# Nanobody replacements against a molybdopterin synthase sulfur carrier

The target was the sulfur carrier subunit of molybdopterin synthase from Lactobacillaceae, a small protein that delivers sulfur during molybdenum cofactor synthesis. Its site was built mostly from strands and loops, with a hydrophobic patch bordered by polar side chains and the C-terminal tail.

Target sequence: MELTIKLFAMLAEQIGPTVTVTVSTPATAAMVKPALSQRTPALKAVINNARIAVNQEFIADDRQVLQSTDEIALIPPVSGG

Starting nanobody (VHH): EVQLVESGGRLVRTGGSLRLSCAASGSTSSIAFMGWFRQAPGKEREVVALISLRNGRTWHADFVKGRFTISRDNAKNTVYLQMNSLKPEDTAVYYCAAILKDSPYFYWGQGTQVTVSS

Backbone model:
């Protein structure tokens, strides 16, 4: 399953405003950060501290099942402006 | 185009309370999330609280949980940060932020200074 992730701030500058990752099914929110970190190991710390939102709602549980049509956002802690 | 205007920062004593306001104007329909960040001298700007403009759900950083509450006024596109039980460690410039649906950039206000004295 492919997931499309919207990226912001320094993640968008380093990777791009969107990125696609491939995960196993059923896809869960817990798979997002590891999949992105595998592609961009230098950004692992920033990715791990980012907040995940699905369809403009913050996730409450990493076990939340994702669909390929979900709008996934990764909101980093911002340093500086 | 989105503009953010913060207000409410001032000097307060330890244990005091303060309410910050942030008014959004311009293309506000494009905003997905609003929130508060803070920056103490010599430190990085850090997230304090976020609110979804879709459904009003909130998230708070652990270091403020139980003391700070983000909220919004649906009619005015205004978000608030209620700050209770203030500590000297809360001293910082507090920035309102907007996160848009279709842009990777955070949009910032000018910041409002909060100073907590012993």
């Amino acid at each position: 399953m492919e997931l499309t992730i919207k990226l912001f701030a320094m993640l968008a500058e380093q990777i791009g405003p969107t990125v696609t990752v491939t995960v196993s099914t059923p896809a869960t929110a817990a798979m997002v950060k590891p999949a992105l970190s595998q592609r961009t190991p230098a950004l692992k710390a920033v990715i791990n501290n980012a907040r995940i939102a699905v369809n403009q709602e913050f996730i409450a549980d990493d076990r939340q099942v994702l669909q390929s049509t979900d709008e996934i956002a990764l909101i980093p802690p911002v340093s500086g402006g | 185009e989105v503009q953010l205007v913060e207000s409410g920062g001032r000097l307060v004593r330890t244990g005091g309370s303060l309410r910050l306001s942030c008014a959004a104007s311009g293309s506000t329909s494009s905003i997905a999330f609003m929130g508060w960040f803070r920056q103490a001298p010599g430190k990085e700007r850090e997230v304090v609280a976020l609110i979804s403009l879709r459904n009003g759900r909130t998230w708070h950083a652990d270091f403020v949980k139980g003391r700070f509450t983000i909220s919004r006024d649906n009619a005015k596109n205004t978000v608030y940060l209620q700050m209770n039980s203030l500590k000297p460690e809360d001293t910082a410039v507090y920035y309102c932020a907007a996160i848009l649906k279709d842009s990777p950039y955070f949009y910032w206000g000018q910041g409002t200074q909060v100073t907590v004295s012993s």

All structures and binding effects described here were computed, and none was measured. Numbering is sequential along each chain and follows no antibody scheme.

In the starting model, binder Phe33, Leu50 and Trp59 gathered around target Phe58, while Ile99 and Phe106 in the binder's CDR3 covered target Phe8 and Ile75. CDR2 ran along the target's polar loop of Asn55, Gln56 and Glu57. Each mutant was made from, and compared with, the best design so far, called the working design.

## Ser103Asp and Phe106Ile

With Ser103Asp and Phe106Ile in CDR3, the nanobody was predicted to bind better, and it became the working design. Phe106 had lain against target Phe8, Ala9, Ile75, Pro76 and Val78, whereas isoleucine retained only Ala9. Position 103 grazed target Phe8 before and after.

Elsewhere, binder Asp102 gained a salt bridge with target Lys6, and binder Glu44 met target Val78. These gains may have outweighed the lost packing, but neither replacement could be credited alone.

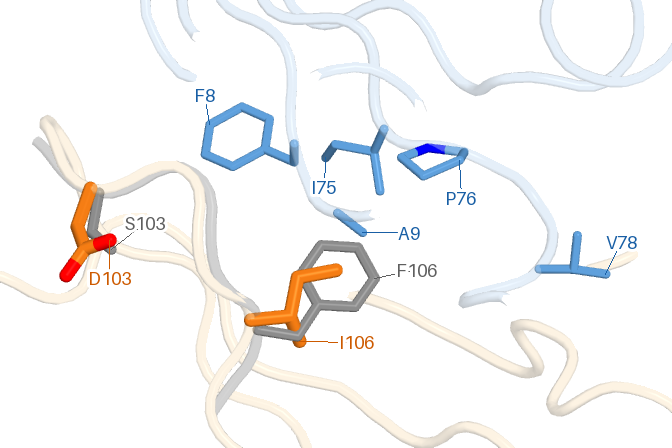
Phe106Ile and Ser103Asp, with old side chains in gray, new ones in orange, and target Phe8, Ala9, Ile75, Pro76 and Val78 in blue. Dashes in these pictures mark polar contacts in a single prediction; the description keeps to bonds found in a majority of the models.

## Leu50Phe and Asn55Lys

The CDR2 pair Leu50Phe and Asn55Lys gave a poorer predicted binder and was dropped. Phenylalanine touched target Phe58 and Ile75, just as leucine had. Lys55 replaced a marginal contact with packing and a backbone hydrogen bond to target Glu57. Binder Ser52 shifted from target Gln56 to Glu57, and binder Arg54 also lost Gln56, suggesting that the larger side chains disturbed the loop's fit.

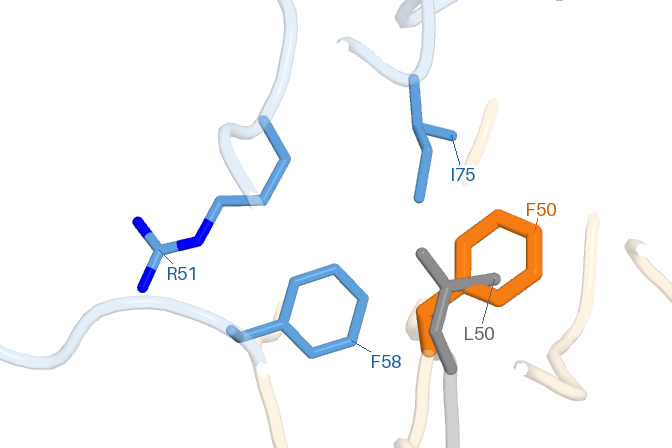
Leu50Phe with target Arg51, Phe58 and Ile75.

## Arg54Thr and Asn55Tyr

Arg54Thr with Asn55Tyr left predicted binding about the same, so the working design stood. Arg54 had bonded to the backbone of target Asn55 and rested against Gln56; threonine hydrogen-bonded to Gln56 instead. Tyr55 lay across target Gln56 and Glu57. CDR2 apparently traded one set of contacts for another of similar value.

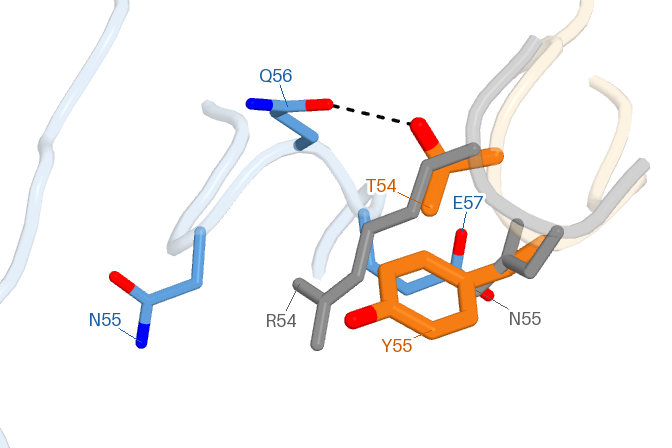
Asn55Tyr and Arg54Thr beside target Asn55, Gln56 and Glu57.

## Thr58Phe and Asp103Thr

The mutant combining Thr58Phe in CDR2 and Asp103Thr in CDR3 underperformed in silico and was set aside. Before and after, binder position 58 only brushed the target's own Phe58, and position 103 only brushed target Phe8. The contacts did not explain the loss.

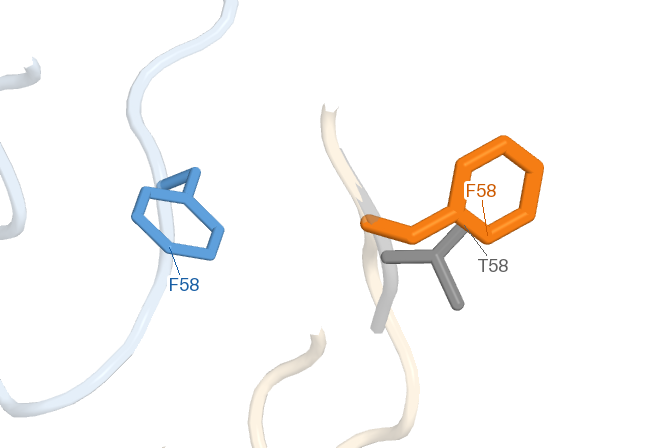
Binder Thr58Phe near target Phe58.

## Leu53Val

Leu53Val made little difference to predicted binding and was not kept. Neither side chain at this CDR2 position made lasting contact with the target. The salt bridge from binder Arg57 to target Glu57 disappeared without evident cost, hinting that it contributed little.

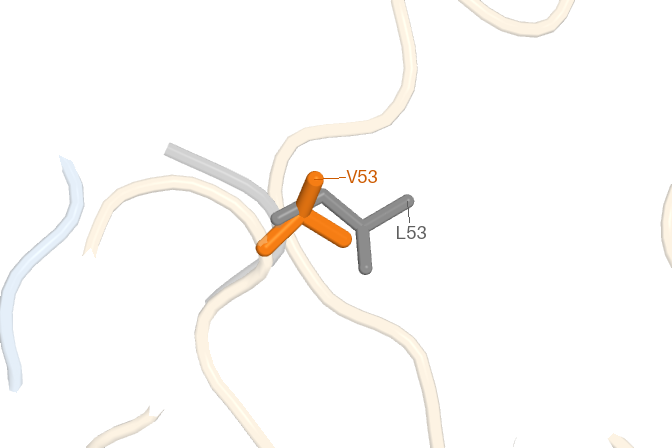
Leu53Val, with no target residue close enough to draw.

## Asn55Asp and Arg57Thr

Together, Asn55Asp and Arg57Thr were expected to help, and both entered the working design. Position 57 exchanged its salt bridge with target Glu57 for a hydrogen bond to the backbone of target Phe58. Asp55 packed against Glu57 more fully than asparagine had, but brought like charges together. A short polar residue at 57 may have suited the nearby target backbone, although its effect was not isolated.

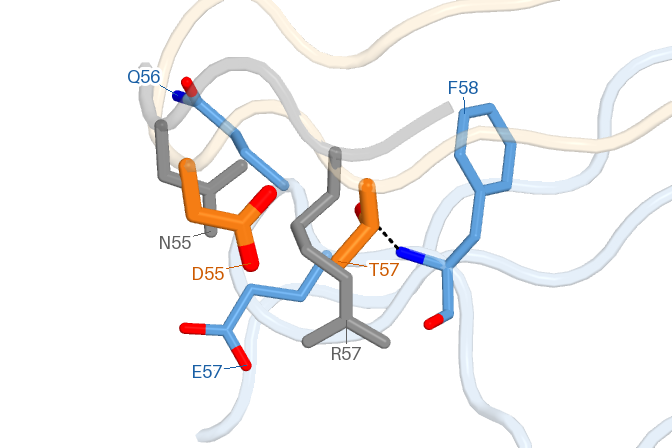
Arg57Thr and Asn55Asp with target Gln56, Glu57 and Phe58.

## Leu50Ile and Arg54Tyr

Leu50Ile with Arg54Tyr was predicted to bind far worse and was rejected. Leu50 had contacted target Phe58 and Ile75, while Arg54 had engaged target Asn55 and Gln56 and, by now, formed a salt bridge with Glu57. The mutant could not be placed reliably, so its contacts were unknown. Removing a positive charge near two acids, or branching the side chain differently at 50, might have been responsible.

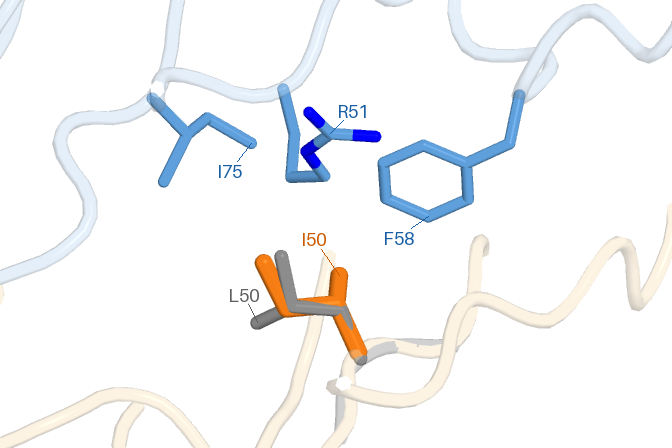
Leu50Ile laid onto the earlier design's pose, with target Arg51, Phe58 and Ile75.

## Asp55Pro and Pro104Arg

A far poorer predicted binder came from Asp55Pro with Pro104Arg, and neither was retained. Pro55 scarcely reached target Glu57, and binder Arg54 lost its contact with target Gln56. In CDR3, Arg104 preserved proline's backbone bond to target Ala9 and its packing with Ala12 and Pro17. The visible losses thus lay in CDR2, though adding or removing a proline could have altered either loop.

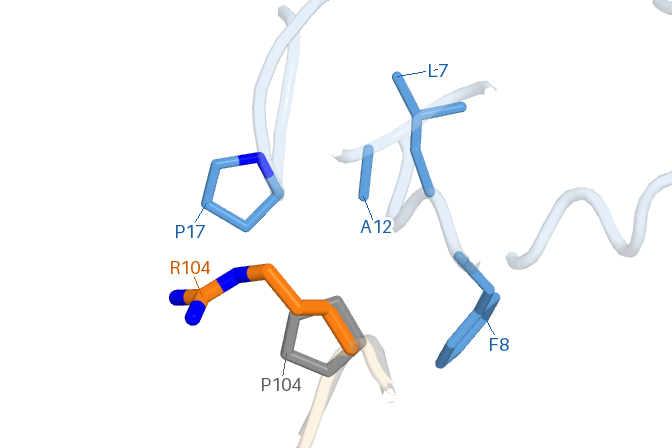
Pro104Arg with target Leu7, Phe8, Ala12 and Pro17.

## Asp55Gly

The single mutant Asp55Gly was predicted to bind more tightly and became the working design. The acid beside target Glu57 was gone, and the glycine backbone hydrogen-bonded to that glutamate. Binder Ser52 and Thr57 gained hydrogen bonds to it too. Relief of repulsion, perhaps aided by glycine's flexibility, probably let CDR2 surround Glu57 with neutral donors.

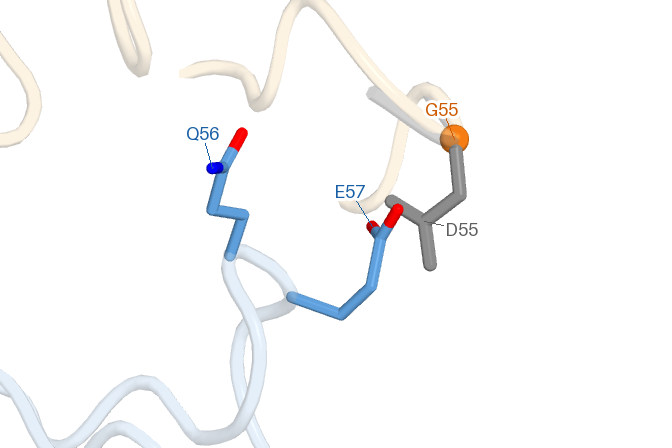
Asp55Gly beside target Gln56 and Glu57.

## Phe33Trp and Gly55Ala

Phe33Trp with Gly55Ala roughly matched the working design in silico and was not adopted. In CDR1, tryptophan kept phenylalanine's contacts with target Ala53, Gln56, Phe58 and Ile75, adding Phe8, Ala73 and a bond to the Gln56 backbone. Ala55 preserved the backbone bond to target Glu57 and packed against it, while binder Ser52 lost that packing. More contact brought no net predicted gain.

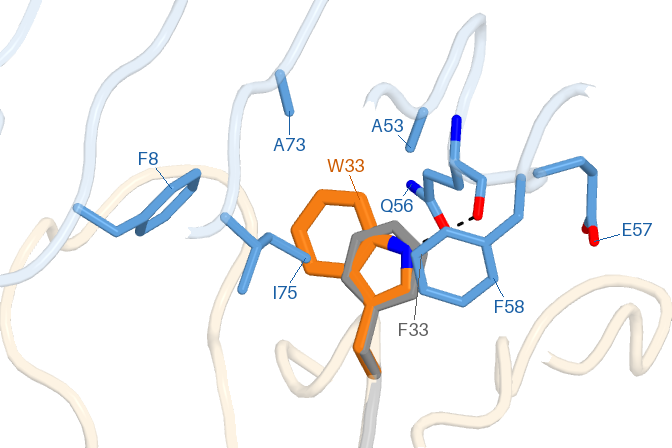
Phe33Trp among target Phe8, Ala53, Gln56, Glu57, Phe58, Ala73 and Ile75.

## Thr57Ile and Pro104Phe

Thr57Ile and Pro104Phe together were expected to hurt greatly and were discarded. Thr57 had hydrogen-bonded to target Glu57 and the Phe58 backbone, and Pro104 had sat against target Ala12 and Pro17. No dependable model of the new complex emerged. Isoleucine lacks threonine's hydroxyl, and phenylalanine is bulkier than proline, so either could have spoiled the fit.

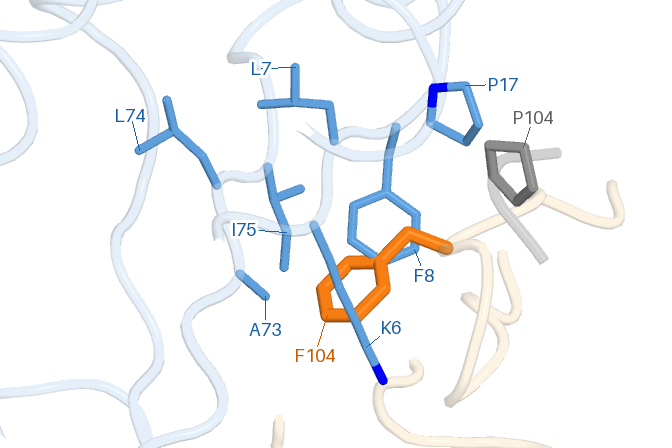
Pro104Phe superposed on the earlier design's pose, near target Lys6, Leu7, Phe8, Pro17 and Ile75.

## Ser30Gly

Predicted binding was essentially unchanged by Ser30Gly, which was not carried forward. This CDR1 position had no persistent target contact as either serine or glycine.

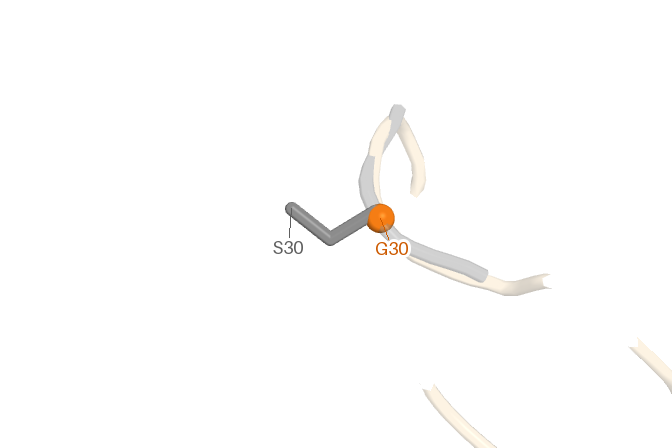
Ser30Gly, with no target residue near enough to show.

## Gly55His and Asp102Tyr

With Gly55His and Asp102Tyr, the nanobody was predicted to bind far more weakly, so the working design stayed. His55 touched target Gln56 and Glu57 and bonded to the target Asn55 backbone. However, binder positions 52 and 55 lost their hydrogen bonds to Glu57, and binder Arg54 lost its bond to target Asn55. Tyr102 reduced the salt bridge with target Lys6 to a glancing contact. Either polar disruption could have caused the decline.

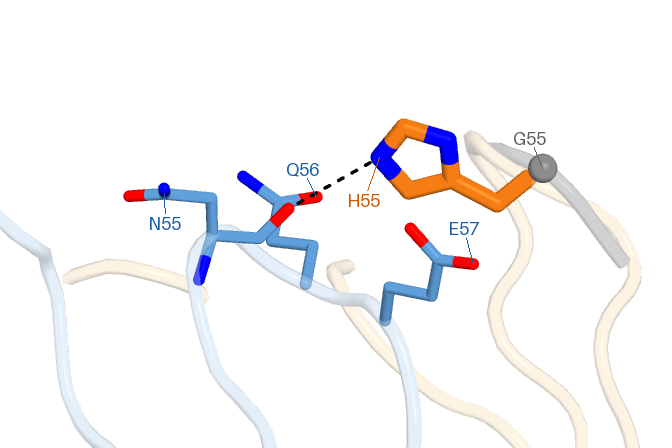
Gly55His with target Asn55, Gln56 and Glu57.

## Thr57Phe

Thr57Phe alone produced a far poorer predicted binder and was rejected. Its position on the target was too uncertain to assign contacts. Threonine had fitted against target Glu57 and Phe58 with hydrogen bonds to both, and a rigid nonpolar ring probably suited that polar edge badly.

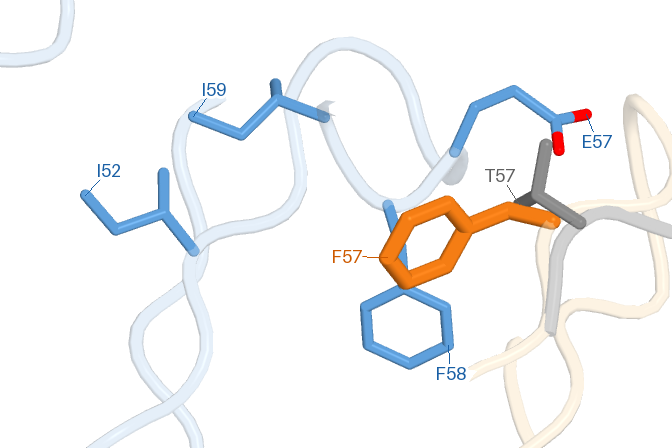
Thr57Phe laid onto the earlier design's pose, with target Ile52, Glu57, Phe58 and Ile59.

## Ser52Thr

Ser52Thr underperformed in silico and was dropped. Threonine kept serine's bond to the target Gln56 backbone and added packing with Gln56 and Phe58. Yet neither it nor binder Gly55 hydrogen-bonded to target Glu57 any longer. The extra methyl group apparently crowded this CDR2 network.

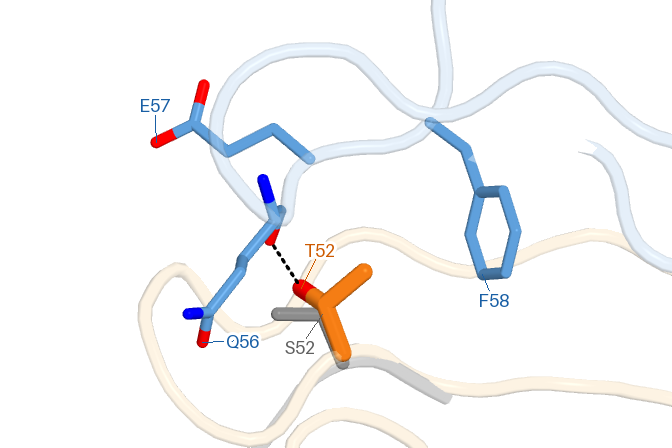
Ser52Thr beside target Gln56, Glu57 and Phe58.

## Ser52Arg and Gly55Asp

The mutant carrying Ser52Arg and Gly55Asp was predicted to bind far worse and was not kept. Both original residues had hydrogen-bonded to target Glu57, and the new complex could not be modelled with confidence. Aspartate had already fared worse than glycine at 55, and arginine may have been too large for position 52.

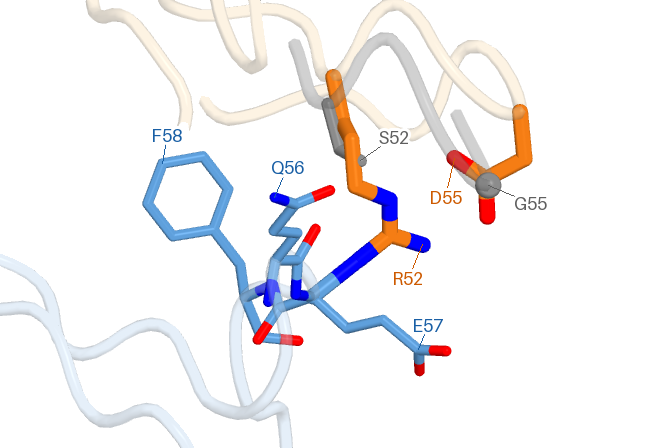
Ser52Arg and Gly55Asp with target Gln56, Glu57 and Phe58.

## Ile51Met and Thr57Arg

Ile51Met with Thr57Arg was a comparable predicted binder, leaving the working design in place. Position 51 only skimmed target Phe58 in either form. Arg57 lost the hydrogen bonds to target Glu57 but still lay against it and bonded to the Phe58 backbone, while neighbouring contacts rearranged. A flexible polar side chain thus seemed tolerable where phenylalanine had not been.

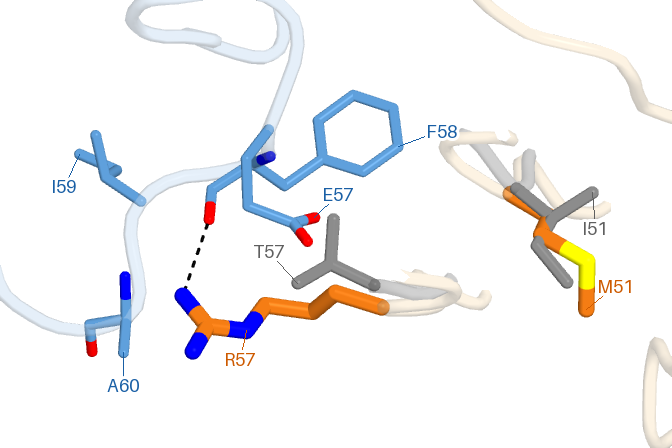
Thr57Arg and Ile51Met near target Glu57, Phe58, Ile59 and Ala60.

## The resulting design

The best design overall was the one reached with Asp55Gly. It differed from the start by Asn55Gly, Arg57Thr, Ser103Asp and Phe106Ile and was predicted to bind far better, although confidence in its modelled interface was only moderate.

Final sequence: EVQLVESGGRLVRTGGSLRLSCAASGSTSSIAFMGWFRQAPGKEREVVALISLRGGTTWHADFVKGRFTISRDNAKNTVYLQMNSLKPEDTAVYYCAAILKDDPYIYWGQGTQVTVSS

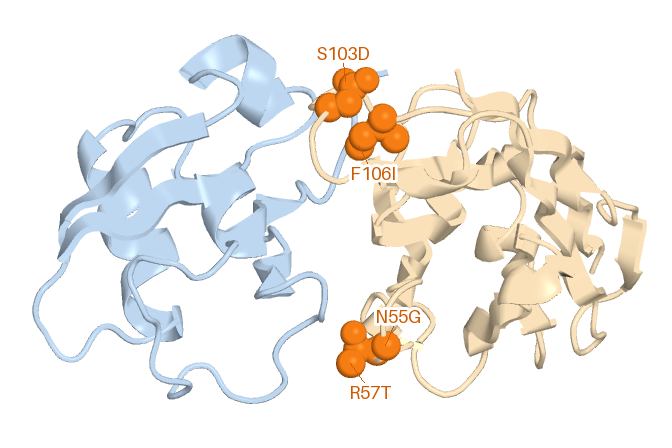
The whole final complex, with the target pale blue, the binder pale orange and side chains that differ from the start as orange spheres.

## What this target wanted from a binder

The predictions favored a hydrophobic centre with closely fitted polar edges. Binder Phe33, Leu50, Trp59 and Ile99 together covered target Phe8, Phe58 and Ile75, and mutants with larger residues at 33 or 50 brought no gain. In CDR3, the favored design had an acid at 102 facing target Lys6, proline at 104 and isoleucine at 106 beside target Ala9, and aspartate at 103, though none was tested singly.

The clearest preferences lay in CDR2, around target Glu57: serine at 52, glycine at 55 and a polar residue such as threonine at 57. Alanine and tyrosine at 55 were each tolerated in a paired mutant, so size alone did not govern that position. The predictions argued against extra bulk at 52, an acid in place of Gly55 and a nonpolar ring at 57.